The target is an ABM domain-containing protein from Saccharibacter, possibly a single domain of the full protein. Its sequence is: MTEAAGVTAIVTFPESRHDEGLSLFQRHLPMLRAYDGCRRFVVSHDIRARGVFTIHEEWVSEAHLDVHLKDKAITAIFAEIDALGGQITNIFTKEVHAS

The binder is a nanobody, numbered sequentially along its chain rather than by an antibody convention. It starts as: QVQLVESGGGLVQAGGSLRLSCAASGYTSSIATMGWFRQAPGKEREGVAAMNVRFEIPLYADSVKGRFTISRDKGKNTVYLQMDSLKPEDTATYYCAATNNFISLHGYDQWGQGTQVTVSS

Structure prediction before any mutation:
Amino acid sequence: MTEAAGVTAIVTFPESRHDEGLSLFQRHLPMLRAYDGCRRFVVSHDIRARGVFTIHEEWVSEAHLDVHLKDKAITAIFAEIDALGGQITNIFTKEVHAS
Amino acid sequence: QVQLVESGGGLVQAGGSLRLSCAASGYTSSIATMGWFRQAPGKEREGVAAMNVRFEIPLYADSVKGRFTISRDKGKNTVYLQMDSLKPEDTATYYCAATNNFISLHGYDQWGQGTQVTVSS
């Protein structure tokens, strides 16, 4: 089943850049959630470690996710994260359902 | 282990072009992103361009935007750096690097040996 796709990411900024990272996500969340095929886009921060954020995404399909990731507005956000010293690790997921 | 081998460096006049290549071998499935770095004498090594190899998403340093283009060969674990409109300040040793970071100009842990690029005025 390759229709729906999930993303789990950790974005880690230097501790001193926590507020800048928070502001970056707050500014971009409405646009990120508005992409065609975006079912869920949630950003959270670690309550015990400054500068550490998680992102959980759900997309209608891998094709929608691919279009999103290649869009210039998204590439610009990646550049903003990098300029703040941010590091991004992610995995691409399928939901596990109860039997 | 990943091995990275650069090629394509040389001497070129200002305004000219060069194309660098980096071939990756070994356990390349652990690579998320390949990047190019440079170091001039007396300066710190700096990120130039990077590409997430799965999604082909590029990231460029401001100093090279519009002049340098990173690309890859889908049939091979090879990335290229096309360098156009070269300036004397682009003179440096250029290094290929790899990371499991999704896209970054920082924090790389696998490095090639470097190739020299010299831009004469």

The site on the target combines a helical part (D66, L69, K70, T75, F78, A79, D82) with a strand part (Q87, I88, T89, N90, F92). The nanobody lays CDR2 mainly against the helices, while CDR3 reaches both parts. All structures here are predicted, and every effect on binding is computed from them rather than measured. Each variant is built on the best design so far, the incumbent. Swapped residues are always the binder's.

We begin with A32D+G107N. A32, in CDR1, has no steady contact with the target, and G107, in CDR3, only grazes the target's Q87. After these swaps, the binder shows rough parity with the incumbent in predicted affinity. The new residues engage the target no more than the old ones, which probably explains the tie. Neither swap is kept.

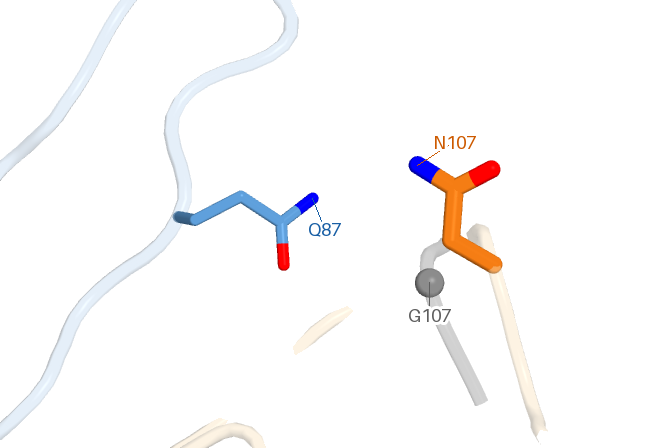
G107N beside the target's Q87, with the old side chain gray, the new one orange and target residues blue. In every panel, a dashed line is a polar contact in that particular model; a bond that most other predictions lack is treated as absent in the text.

In R54D+L105G, R54 of CDR2 brushes the target's F92, and L105 of CDR3 hydrogen-bonds through its backbone to the target's D82. This binder is predicted to underperform the incumbent by a wide margin, and no reliable pose emerges. Glycine can still make a backbone bond, but its flexibility may loosen the loop, and the charge reversal at 54 could also contribute.

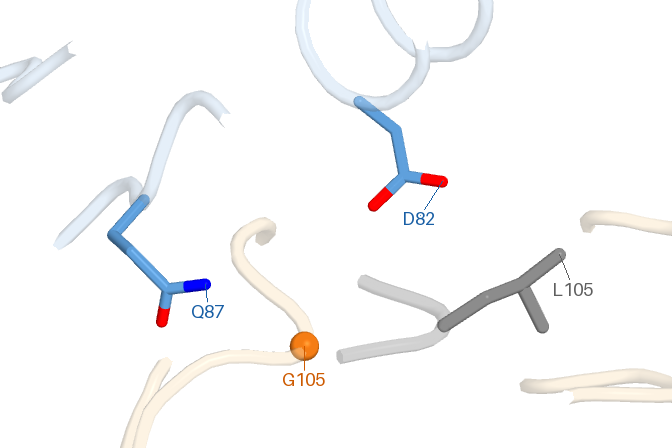
L105G near the target's D82 and Q87, laid onto the earlier design's pose.

P58T+G107N changes two peripheral residues: P58 of CDR2 skims the target's T75, and G107 skims Q87. Once both swaps are in the sequence, predicted affinity is higher, and this becomes the incumbent. The two contacts stay marginal, so they do not explain the gain. Replacing a proline and a glycine may alter how the loops settle.

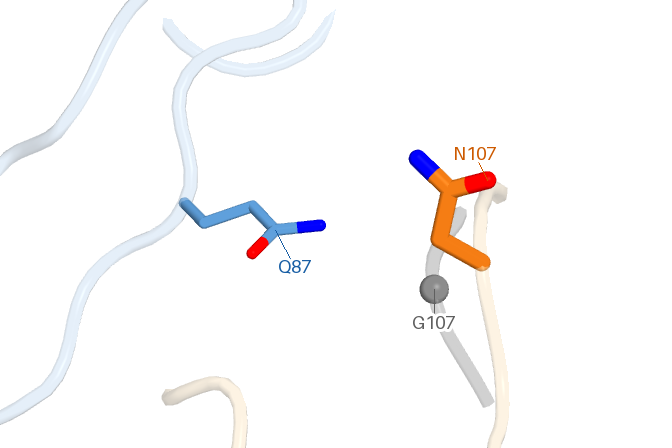
G107N next to the target's Q87.

F55M+F102Y alters two aromatic rings. F55 rests on the target's L69 and F92. In the incumbent, F102 lies against L69, F78, I88, N90 and F92, and shares a backbone hydrogen bond with I88. In this variant, the modelled interaction is weakened. M55 retains only F92, while Y102 keeps the backbone bond but loses L69 and F92. Tyrosine's hydroxyl may fit poorly in this largely nonpolar spot, though the two swaps cannot be separated.

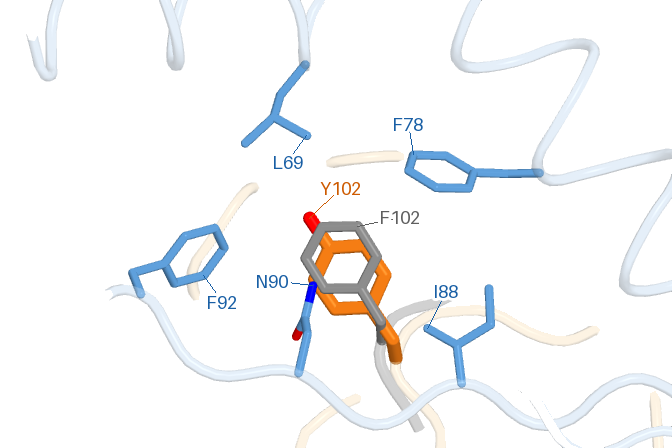
F102Y among the target's L69, F78, I88, N90 and F92.

F55E+S104R+H106N replaces the ring on the target's L69 and F92, along with two CDR3 residues that hydrogen-bond to its D82. I read the prediction as a large loss for binding. The complex has no dependable pose. Arginine might seem a natural partner for aspartate, but it may be too long to stand in for serine, and the glutamate brings negative charge near the target's D66.

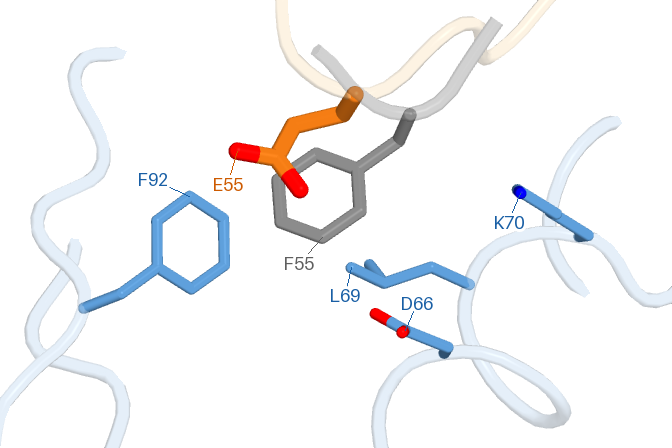
F55E with the target's D66, L69, K70 and F92.

F55Q+I57V stays within CDR2, where F55 touches the target's L69 and F92, and I57 touches L69 and F78. After these swaps, the binder shows a predicted gain in affinity and becomes the incumbent. V57 keeps both contacts with one carbon fewer, while Q55 keeps only F92. Smaller side chains may let the loop seat more comfortably. Since M55 also gave up L69, that loss alone is unlikely to explain the setback with F55M+F102Y.

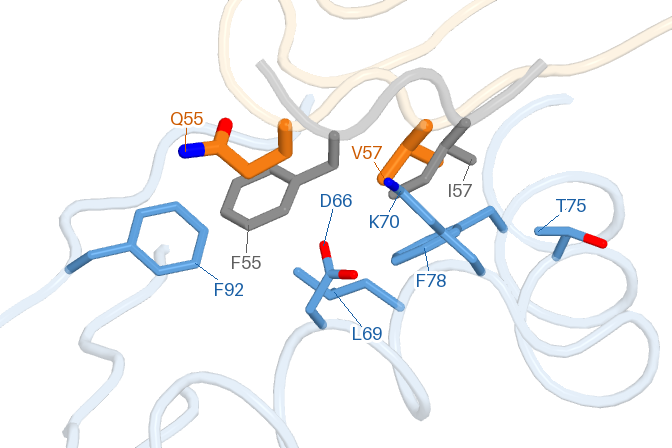
F55Q and I57V facing the target's L69, F78, F92 and neighboring residues.

A32D+N101G pairs a position that makes no steady contact with N101, which leans on the target's Q87 and hydrogen-bonds to the backbone of I88. This binder is expected to fall far short of the incumbent, and its placement is uncertain. A32D was tolerated earlier, so suspicion falls on the glycine, which removes the side chain and may slacken the loop just before F102.

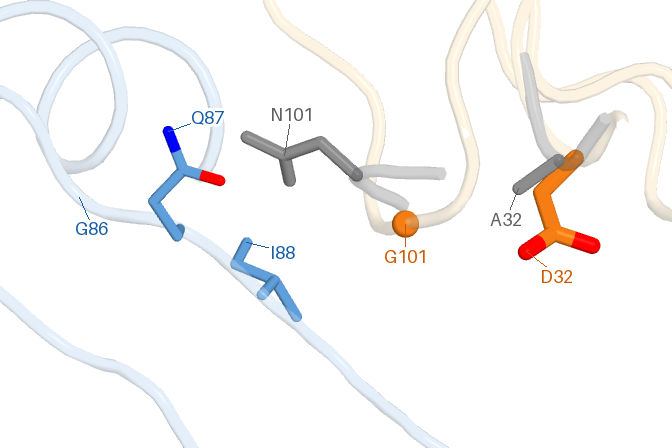
N101G and A32D laid onto the earlier design's pose, with the target's G86, Q87 and I88.

In V57L+L59F, V57 sits on the target's L69 and F78, and L59 on F78, A79 and D82. With these swaps in place, computed affinity is much lower. L57 trades L69 for K70, F59 keeps the same partners, and the binder's F102 loses touch with F92. The added bulk may keep CDR2 from sitting snugly on the helices.

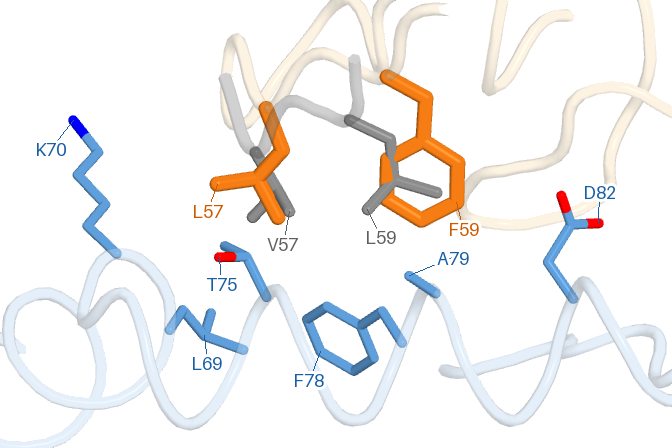
V57L and L59F against the target's L69, K70, T75, F78, A79 and D82.

N101I+S104Y replaces N101, which meets the target's Q87 and I88, and S104, which bonds to D82. Here the predicted interaction is greatly weakened, with no trustworthy pose. Tyrosine retains a hydroxyl but holds it much farther from the backbone than serine does, probably out of register with D82. Isoleucine, branched close to the backbone, may also be awkward at 101.

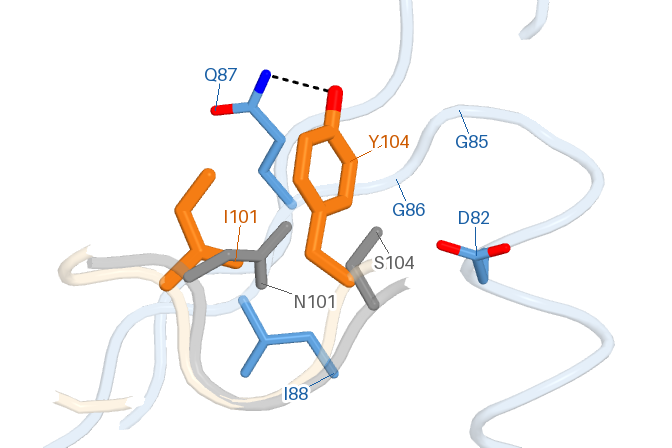
N101I and S104Y near the target's D82, Q87 and I88.

V57I+T99M restores isoleucine where valine touches the target's L69 and F78, and changes T99, a CDR3 residue with no steady contact. As modelled, this is a large loss for binding. I57 keeps the same partners and M99 gains none. Elsewhere, the binder's N101 shifts its hydrogen bond from the I88 backbone to Q87, and F102 loses F92. Earlier incumbents carried I57, so methionine may be disturbing CDR3 indirectly, but neither swap is tested alone.

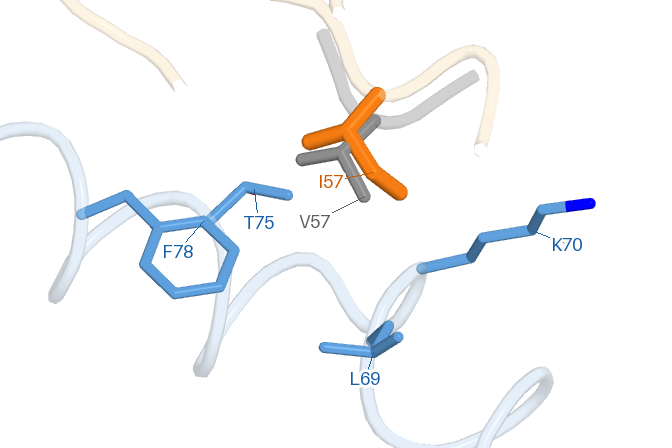
V57I beside the target's L69, K70, T75 and F78.

I103R+S104N changes I103, which presses on the target's F78, and its neighbor S104, bonded to D82. After these swaps, the binder shows a steep drop in predicted affinity. No convincing pose is found. A long, charged arginine is probably a poor substitute in a hydrophobic contact, and asparagine, though able to donate hydrogen bonds, may not reproduce serine's geometry.

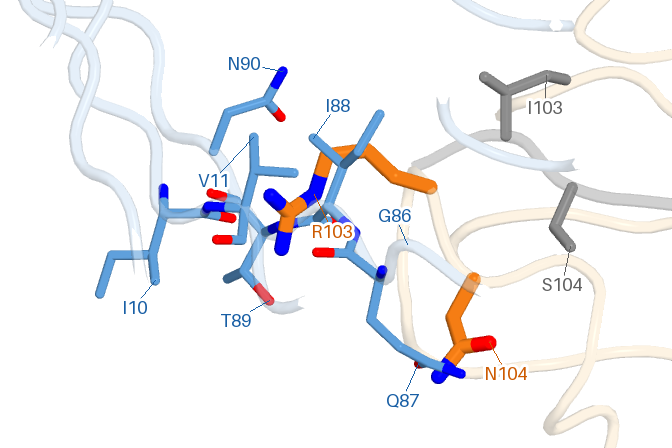
I103R and S104N laid onto the earlier design's pose, with target residues including I10, V11, Q87, I88 and N90.

I103T+S104L revisits those two contacts with the target's F78 and D82. This binder is predicted to trail the incumbent badly, again without a settled pose. Threonine offers F78 less nonpolar surface, and leucine's side chain cannot hydrogen-bond to D82. Every replacement of S104 so far is larger than serine, suggesting limited room, although each comes with other swaps.

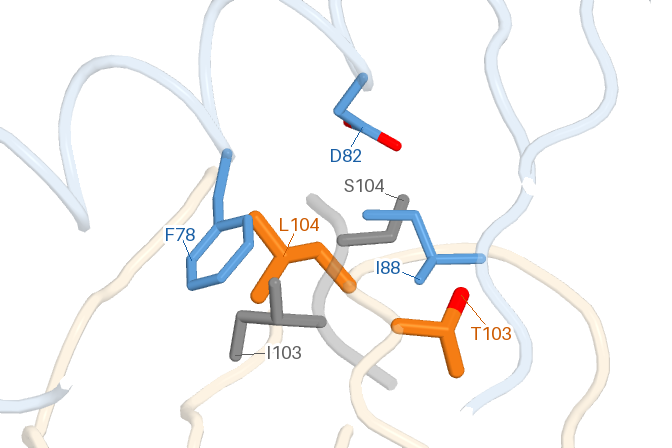
I103T and S104L with the target's F78, D82 and I88.

T28I+L59M+N101L spans all three loops. T28 has no steady contact, L59 covers the target's F78, A79 and D82, and N101 touches Q87 while bonding to the I88 backbone. Once these swaps are in, predicted affinity is much higher, giving a new incumbent. I28 remains out of contact, M59 keeps the same partners, and L101 rests on Q87 without the hydrogen bond.

That bond is therefore dispensable here. Flexible methionine may follow the helix better than leucine or phenylalanine. At 101, leucine keeps roughly asparagine's shape, as glycine and isoleucine do not. No single swap can claim the credit.

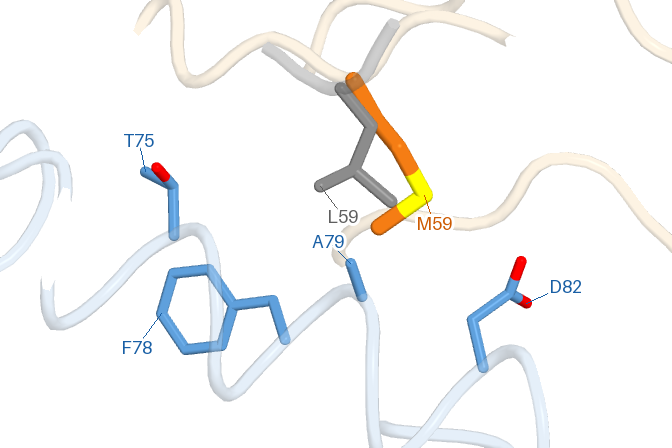
L59M against the target's T75, F78, A79 and D82.

F102S+I103P+L105I reworks the middle of CDR3. F102 now contacts the target's L69, F78, I88 and N90, I103 contacts F78, and the L105 backbone bonds to D82. The computed interaction is severely weakened, and the binder has no clear placement. Serine cannot fill the ring's space, while proline and isoleucine may bend the loop away from its backbone bonds.

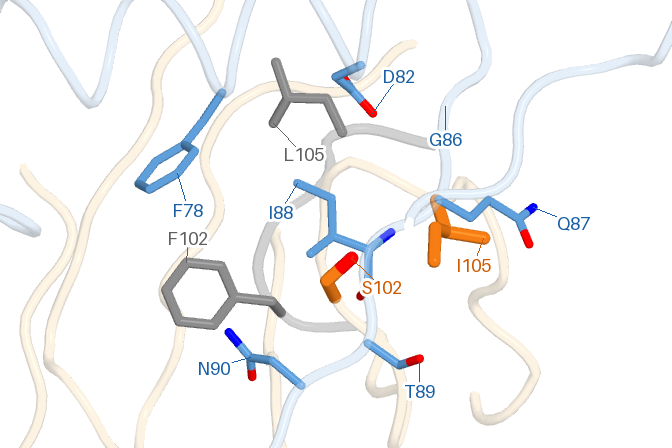
F102S and L105I laid onto the earlier design's pose, with target residues including F78, D82, I88 and N90.

In V57G+N107T, V57 lies on the target's L69 and F78, while N107 is at the fringe of Q87. The prediction amounts to a large loss for binding, with the pose left in doubt. Glycine leaves nothing to cover those two hydrophobic residues, which seems the likelier cause, though threonine may contribute.

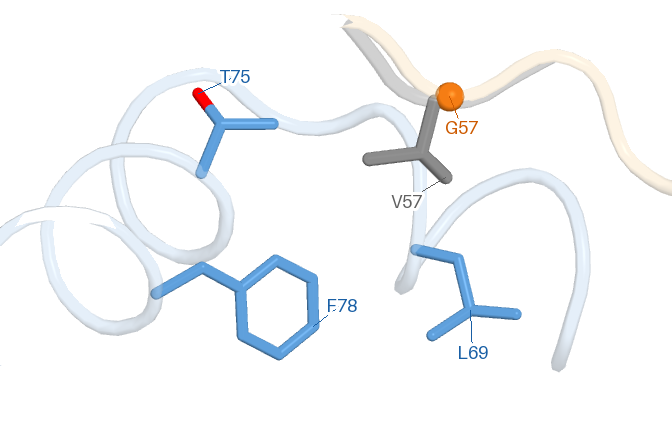
V57G near the target's L69, T75 and F78.

F102T+N107Q replaces the ring that contacts the target's L69, F78, I88 and N90, and lengthens the residue grazing Q87. After these swaps, predicted affinity falls far below the incumbent's, and no reliable pose remains. Like serine, threonine is probably too small and polar to bridge helix and strand.

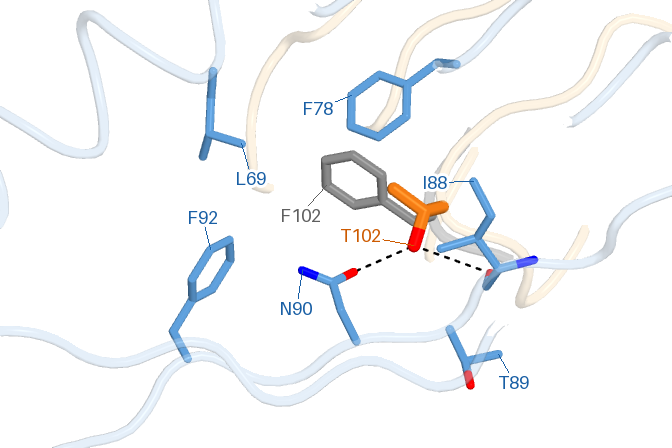
F102T among the target's L69, F78, I88, T89, N90 and F92.

The best design overall carries T28I+F55Q+I57V+P58T+L59M+N101L+G107N. It is predicted to bind far better than the start, with a confidently modelled interface. Its sequence is: QVQLVESGGGLVQAGGSLRLSCAASGYISSIATMGWFRQAPGKEREGVAAMNVRQEVTMYADSVKGRFTISRDKGKNTVYLQMDSLKPEDTATYYCAATNLFISLHNYDQWGQGTQVTVSS

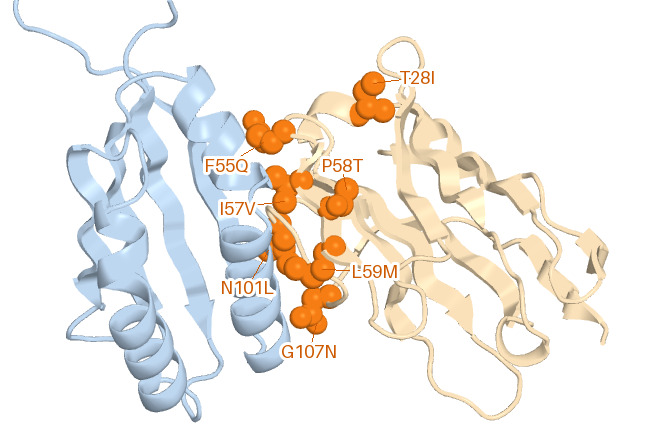
The whole final complex, with the target pale blue, the binder pale orange and side chains that differ from the start as orange spheres.

The predictions favor a binder that covers the target's hydrophobic L69, F78 and I88 while hydrogen-bonding to D82. In CDR3, that means phenylalanine at 102, with its backbone paired to I88, and a hydrophobic residue such as isoleucine at 103 against F78. D82 is best served by small S104, the backbone of L105 and H106. Leucine at 101 suits the contact with Q87.

In CDR2, they favor moderate size: glutamine at 55, which touches both L69 and F92 in the best design, valine at 57 over L69 and F78, and flexible methionine at 59 along F78, A79 and D82.

They disfavor glycine at 57, 101 or 105, small polar residues or tyrosine at 102, polar residues or proline at 103, anything larger than serine at 104, and extra bulk at 57 together with a ring at 59. Because the swaps always come in groups, each of these preferences is an inference from combinations.